# Mutating a minibinder against the ribonuclease VapC

A lone tyrosine stands out among the residues of this binding site on ribonuclease VapC from Halobacteria. It lies between a leucine and an aspartate, on a largely helical surface that also carries glutamates and a run of arginines.

Target sequence: MTESYVFDTEAIIAFLYDEPGHDVVADLLKAVFDGDTTGYLAETNACEVLYLVARFEGAEDDTPTTESLRLADRDLRSLERRGLTLARADWRLAAEVKADGHISLADAHAVALADEHDATLLVGGDDDFDDLPVDVDVSRFRTGSG

Starting minibinder, 86 residues: PLTAEEAKRQIDAVMAEFRKSRARYRRAKRRDPGDERADRAYRKARRSALRQLDMILREMEAGPDKAGAREVERYVEEKGDELYFP

The two are predicted to dock like this:
Amino acid sequence: MTESYVFDTEAIIAFLYDEPGHDVVADLLKAVFDGDTTGYLAETNACEVLYLVARFEGAEDDTPTTESLRLADRDLRSLERRGLTLARADWRLAAEVKADGHISLADAHAVALADEHDATLLVGGDDDFDDLPVDVDVSRFRTGSG
Amino acid sequence: PLTAEEAKRQIDAVMAEFRKSRARYRRAKRRDPGDERADRAYRKARRSALRQLDMILREMEAGPDKAGAREVERYVEEKGDELYFP
């Protein structure tokens, strides 16, 4: 089996914080860490995971602290050490995707990365992944409408 | 000051308490796979364990034994894998 996946920010957060759909993400990450499939995280999504976790674990007003930044970095380093590949996308293709105007910059990089590797893009939200300017397979780990 | 051996014993104790929480979680999910209260409790236990492991490592880093601190860091990384893969 040679399937591969690109995880977006929401997928990683769901895994780390047991949000809806976390079981689906956990199963896929387990397959990645066991070496049964290839998993990627665009560096822009890794950036988002880091600052979101740092905020979640931060002070009462979600202000990051030295401790929360360390915890967030540990989460990412643990995932990477286990086999999740943090990778740089083709920023020019990401720009083309972003110019279409319907998804975040980080997810535009995830789309570009998925296109490069012929990978399935794993997303959670109901963002405009349904009308991409490239032919990327998109899988949702939870329903966006409910 | 905290020795590397003492730090590893404290890490083991943190992991033992986490495993009790994981056992409770697994039982709750067998009874009701949609048990959101159990999901939240497990998340809290996992994040608490991560914070405790980081505290132990920070204590080692603050101490005089820099080689010991690196040894403890590797131990935290190795033992901490369990926190991501129930």
């Amino acid at each position: 089996m040679t399937e591969s996946y690109v995880f977006d920010t929401e997928a990683i957060i769901a895994f780390l914080y047991d949000e809806p759909g976390h079981d689906v993400v956990a199963d896929l990450l387990k397959a990645v860490f066991d070496g049964d499939t290839t998993g990627y995280l665009a560096e822009t999504n890794a950036c988002e995971v880091l600052y979101l976790v740092a905020r979640f674990e931060g002070a009462e007003d979600d202000t990051p602290t030295t401790e929360s930044l360390r915890l967030a970095d540990r989460d990412l380093r643990s995932l990477e050490r286990r086999g999740l590949t943090l990778a740089r996308a083709d920023w020019r293709l990401a720009a083309e995707v972003k110019a279409d105007g319907h998804i975040s910059l980080a997810d535009a990089h995830a789309v570009a990365l998925a296109d490069e590797h012929d990978a399935t893009l794993l997303v959670g939200g109901d963002d405009d992944f349904d009308d991409l300017p490239v032919d990327v397979d998109v899988s949702r780990f939870r329903t966006g409408s409910g | 000051p905290l020795t590397a051996e003492e730090a590893k014993r404290q890490i083991d104790a943190v992991m033992a308490e986490f495993r009790k929480s994981r056992a409770r979680y697994r039982r709750a999910k067998r009874r009701d796979p949609g048990d959101e209260r159990a999901d939240r409790a497990y998340r809290k236990a996992r994040r608490s364990a991560l914070r405790q492991l980081d505290m132990i490592l920070r204590e080692m880093e603050a101490g005089p034994d820099k080689a010991g601190a690196r040894e403890v860091e590797r131990y935290v990384e190795e033992k901490g894998d369990e926190l991501y893969f129930p």

All structures and binding outcomes here are computational predictions, and none has been measured.

The starting design met the target through helix 2, helix 3 and the loop that follows. Each variant was compared with its parent, the best design up to that point. Target residues are labelled as such throughout, and all others belong to the binder.

## R51L

R51L, in helix 2, gave a poorer predicted binder. The arginine had formed a salt bridge with target E57 while resting against target L71, whereas leucine only grazed target E67 and L71. R47 picked up packing against target L71, and D81 lost its packing against target R82. Leucine probably offered too little to make up for the missing charge pair, and the starting design remained the parent.

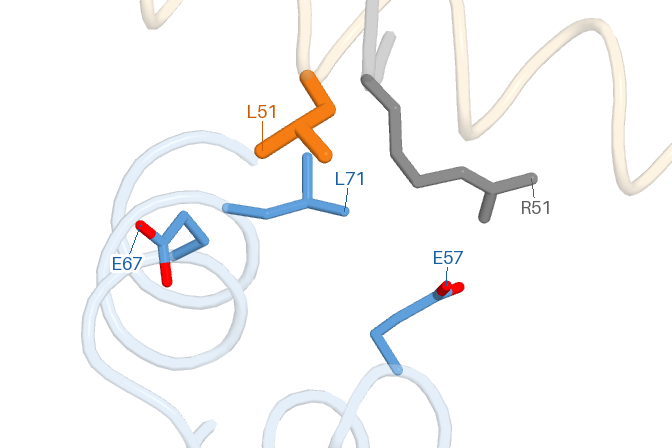
R51L near target E57, E67 and L71, with the old side chain in gray, the new one in orange and target residues in blue. Only one of the repeated predictions is pictured each time, with dashes for its possible hydrogen bonds; a bond that most other predictions lack is treated as absent in the text.

## F85N

Predicted binding was stronger with F85N, in the loop after helix 3. Phenylalanine had lain against target F33 and R82, and asparagine instead hydrogen-bonded to that arginine. D81 traded its salt bridge with target R82 for a backbone hydrogen bond, while P86 settled against target A26 and K30. A polar partner seemed to suit the arginine better than an aromatic ring. This variant became the parent.

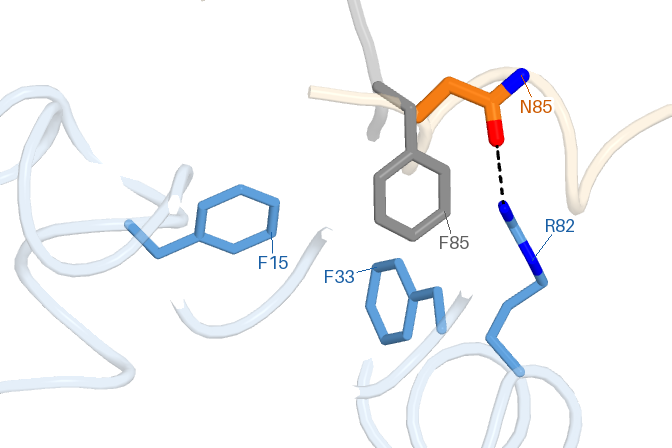
F85N with target F15, F33 and R82.

## R43E

The helix 2 mutation R43E ranked far worse. Arginine had leaned on target Y17, but the variant could not be placed reliably on the target, so its contacts are unknown. Repulsion between the new glutamate and nearby target D18 is one possible cause. The mutation was dropped.

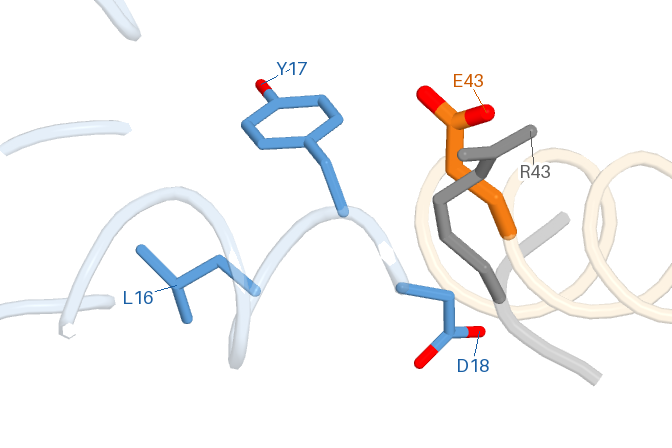
R43E beside target L16, Y17 and D18.

## L57D

L57D, also in helix 2, was predicted to boost binding greatly. Leucine had hardly reached target R70 and R74, while aspartate packed against target R74 and formed a salt bridge with it. Relative to the parent, D54 gained the same interactions with that arginine. Salt bridges from E61 to target R70 and from E73 to target R77 disappeared, but gathering carboxylates around target R74 apparently outweighed those losses. L57D was carried forward with F85N.

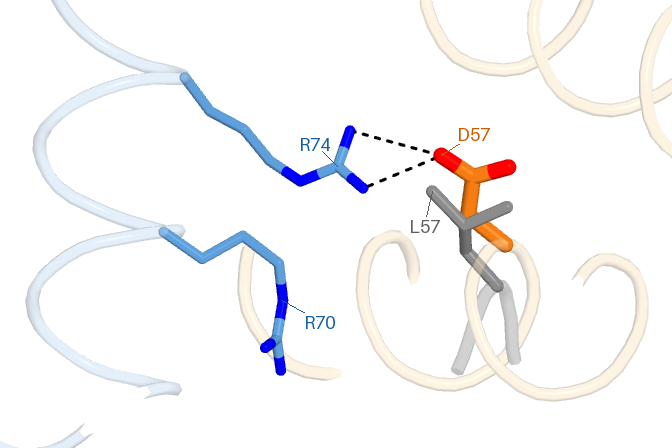
L57D with target R70 and R74.

## E77D

Shortening an acidic side chain in helix 3 with E77D was expected to reduce affinity. Glutamate had paired with target R77 and R81 and packed against the latter. Aspartate kept these contacts and added a salt bridge to target R74, but D54 and D57 stopped packing against that arginine. Their loss may have mattered, although E61 regained its bridge to target R70 and P86 met target F33. The contacts gave no clear explanation, and E77 stayed.

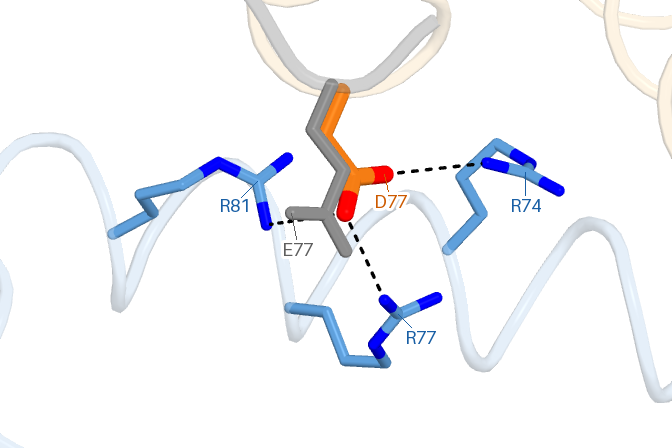
E77D among target R74, R77 and R81.

## R43V

R43V produced a better predicted binder. Where arginine had packed against target Y17 alone, valine touched both target Y17 and D18, and Y25 in helix 1 gained a hydrogen bond to target D18. A compact, uncharged side chain may have let this part of helix 2 sit snugly, without the repulsion suspected for glutamate. The parent now carried R43V+L57D+F85N.

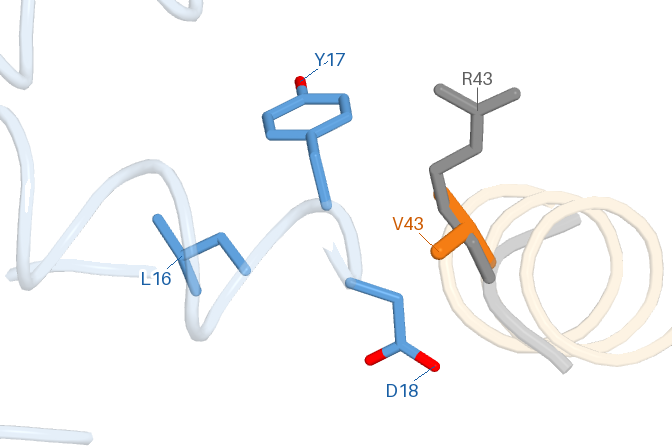
R43V beside target L16, Y17 and D18.

## D81E

With D81E in helix 3, predicted binding was essentially unchanged. Glutamate preserved the salt bridge to target R81, along with the packing and backbone hydrogen bond to target R82. It gave up aspartate's hydrogen bond to target S78 and added packing against target R81, plausibly an even exchange. The parent kept D81.

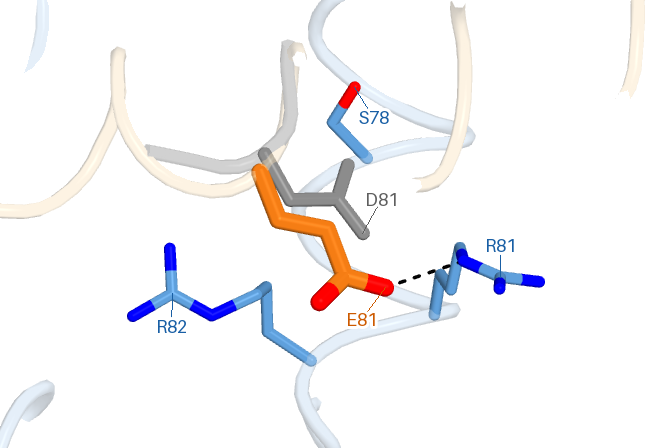
D81E with target S78, R81 and R82.

## R58D

The charge reversal R58D, in helix 2, ranked about level with the parent. Arginine had rested against target R70 despite their shared positive charge. Aspartate found no lasting contact with the target, and D57 lost its packing against target R74. Any relief from repulsion may have been cancelled by the lost packing, and the mutation was not kept.

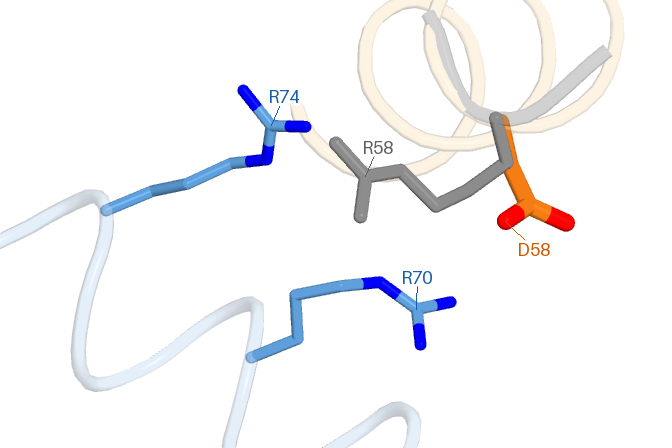
R58D near target R70 and R74.

## D54P

D54P was predicted to diminish binding sharply. From helix 2, aspartate had formed salt bridges with target R70 and R74 and packed against target L71 and R74. Proline held no consistent contact, and the interactions of R46 and R47 rearranged, with R46 losing its bridge to target D75. Besides removing the charge, proline may have distorted the helix, since it lacks the amide hydrogen that helical hydrogen bonding uses. D54 was retained.

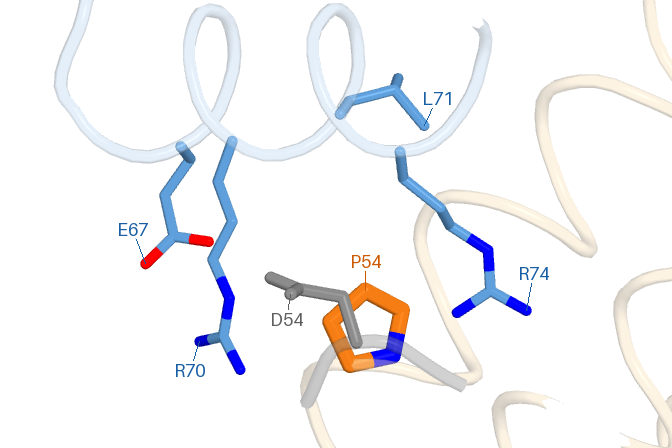
D54P with target E67, R70, L71 and R74.

## E77D

Made on the parent that now contained V43, E77D left expected affinity about the same. Here glutamate paired only with target R81. Aspartate kept that partner and added salt bridges to target R74 and R77, while D57 again lost packing against target R74. D54 held its packing this time, which might explain the milder result. Extra salt bridges had brought no predicted benefit in either background, and E77 remained.

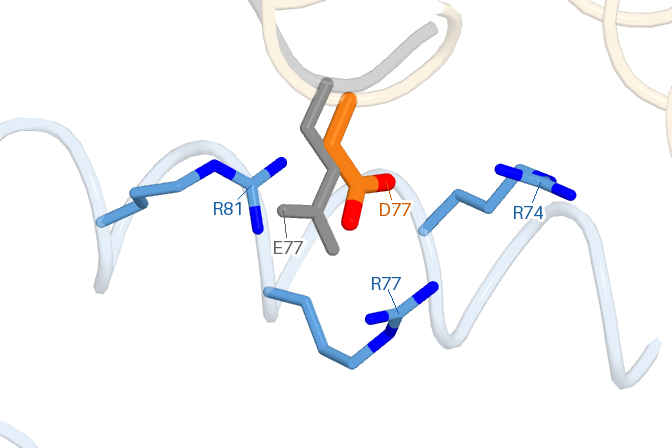
E77D alongside target R74, R77 and R81.

## R47E

Predicted binding was far weaker after R47E in helix 2. Arginine had formed salt bridges with target E57 and D75, also packing against the former. No dependable bound arrangement emerged for the variant. Placing a negative charge between acidic residues probably turned attraction into repulsion, and the parent was left as it was.

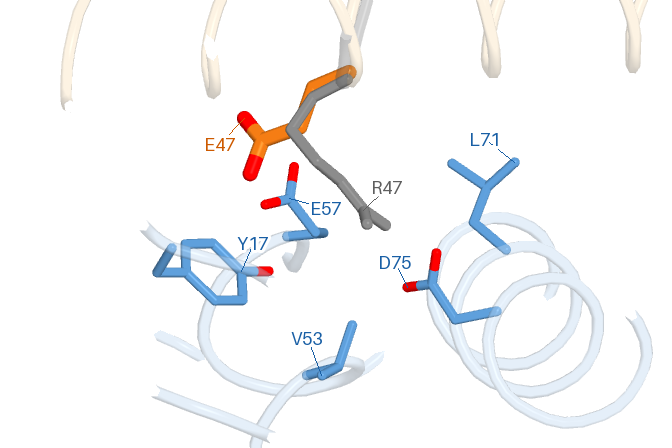
R47E, overlaid on the parent's pose, with target Y17, V53, E57, L71 and D75.

## N85D

N85D made no appreciable difference to predicted binding. In the terminal loop, asparagine's hydrogen bond to target R82 became a salt bridge, while R46 lost its bridge to target D75. These similarly sized polar side chains appeared to serve target R82 about equally well, so a full charge seemed unnecessary. The parent kept asparagine.

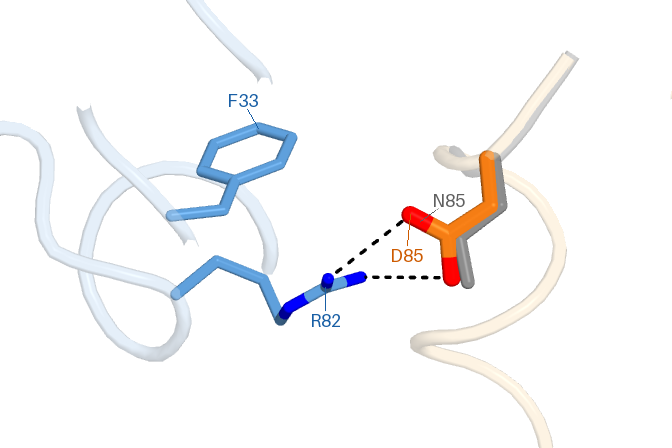
N85D near target F33 and R82.

## N85L

At the same position, N85L ranked worse and was set aside. Leucine lay against target R82 but could not reproduce the side-chain hydrogen bond. R46 and R47 also shifted, gaining contacts around target F15, Y17 and D18 while losing some with target L16, E57 and D75. Together with the phenylalanine and aspartate results, this suggested that position 85 favored a hydrogen-bond acceptor over a hydrophobic group.

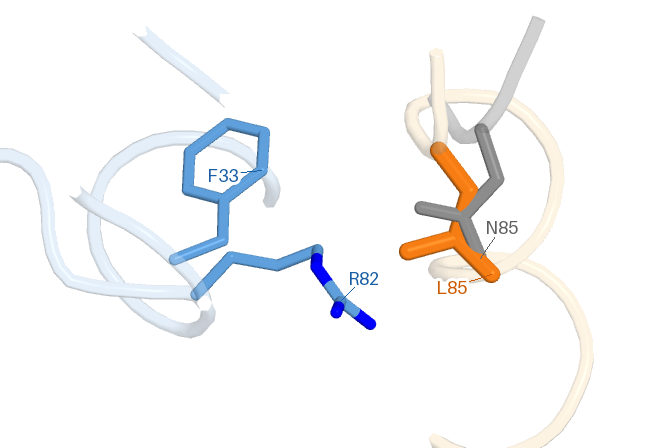
N85L with target F33 and R82.

## D81Q

Removing a charge from helix 3 with D81Q gave a comparable predicted binder. Glutamine lost the salt bridge to target R81 and the hydrogen bond to target S78, but packed against target R81 and R82 and kept the backbone hydrogen bond to the latter. Aspartate, glutamate and glutamine all shared the contacts with target R82, which may have counted for more than charge. The parent did not change.

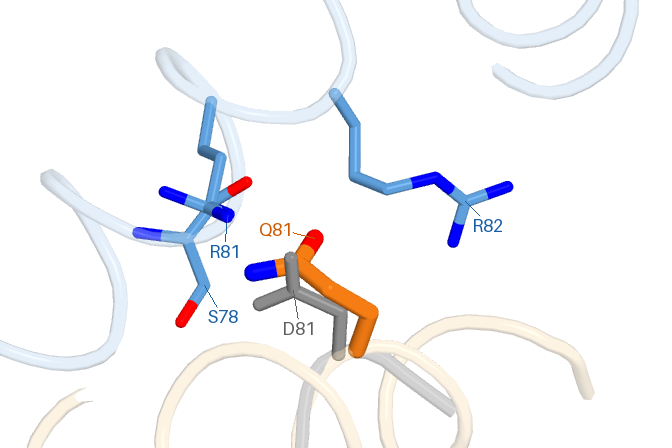
D81Q beside target S78, R81 and R82.

## D54W

D54W was expected to reduce affinity. Tryptophan packed against target R70 and L71 and removed aspartate's unfavorable approach to target E67, but it sacrificed the salt bridges to target R70 and R74. One helical turn away, L50 lost contact with target L71 and R74, and the bridge from R46 to target D75 also went. As with proline, the missing carboxylate was a likely cause, perhaps compounded here by bulk. The variant was discarded.

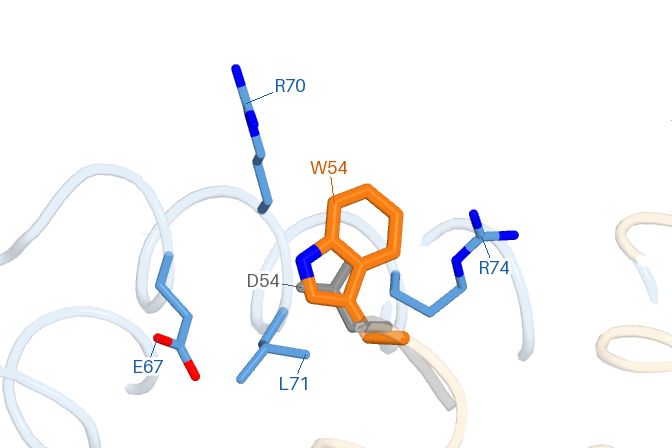
D54W among target E67, R70, L71 and R74.

## R58K

The conservative mutation R58K neither raised nor lowered predicted binding noticeably. Lysine, like arginine, lay against target R70 with positive charges close together, and R46 lost its bridge to target D75. Since aspartate had also been tolerated, this helix 2 position probably contributed little overall. R58 stayed in the parent.

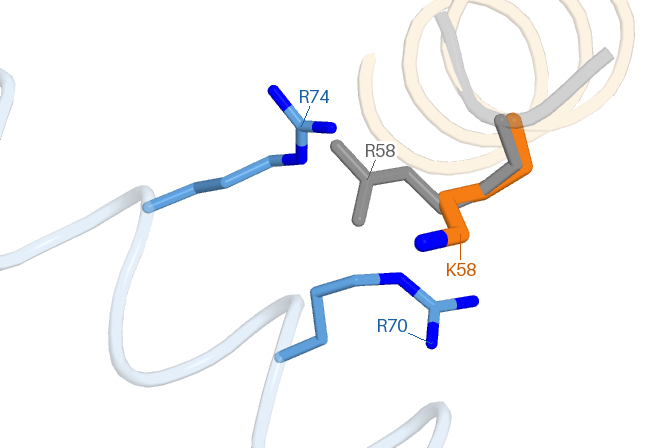
R58K near target R70 and R74.

## V43L

V43L yielded a much poorer predicted binder. Leucine still touched target Y17 but no longer target D18, which also lost its hydrogen bond from Y25 and its contact with D39. New salt bridges from R46 to target D18 and from E61 to target R70 did not compensate, nor did P86 packing against target A26. Both side chains are hydrophobic, so valine's smaller size or its shape was probably what mattered. V43 was kept.

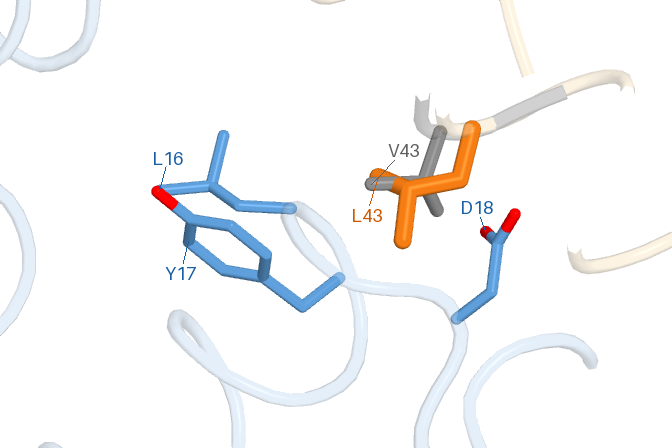
V43L beside target L16, Y17 and D18.

## The resulting design and what the target favors

The best design carried R43V+L57D+F85N and ranked far better than the start, with a confidently predicted interface.

Its sequence: PLTAEEAKRQIDAVMAEFRKSRARYRRAKRRDPGDERADRAYVKARRSALRQLDMIDREMEAGPDKAGAREVERYVEEKGDELYNP

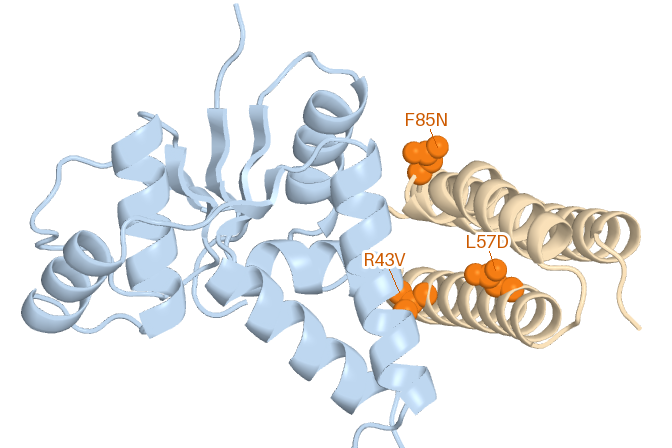
The whole final complex, with the target in pale blue, the binder in pale orange and the side chains changed by R43V+L57D+F85N as orange spheres.

The predictions favored a helix 2 whose charges complemented the target's. Arginines at binder positions 47 and 51 faced the acidic patch of target E57, E67 and D75, while aspartates at 54 and 57 converged on target R74, with D54 also reaching target R70. Beside target Y17 and D18, position 43 did best with the small, branched valine. In the terminal loop, position 85 favored a short polar partner for target R82, either asparagine or aspartate.

Positions 58 and 81 tolerated the substitutions tried, and glutamate at 77 ranked at least as well as aspartate. Y25, R46, L50 and Y84 also lined the modelled interface, but were never mutated, so their importance remained untested.

The predictions argued against glutamate at 43 or 47, longer side chains than valine at 43, proline or tryptophan at 54, and hydrophobic residues at 51, 57 or 85, where the target offered charged partners.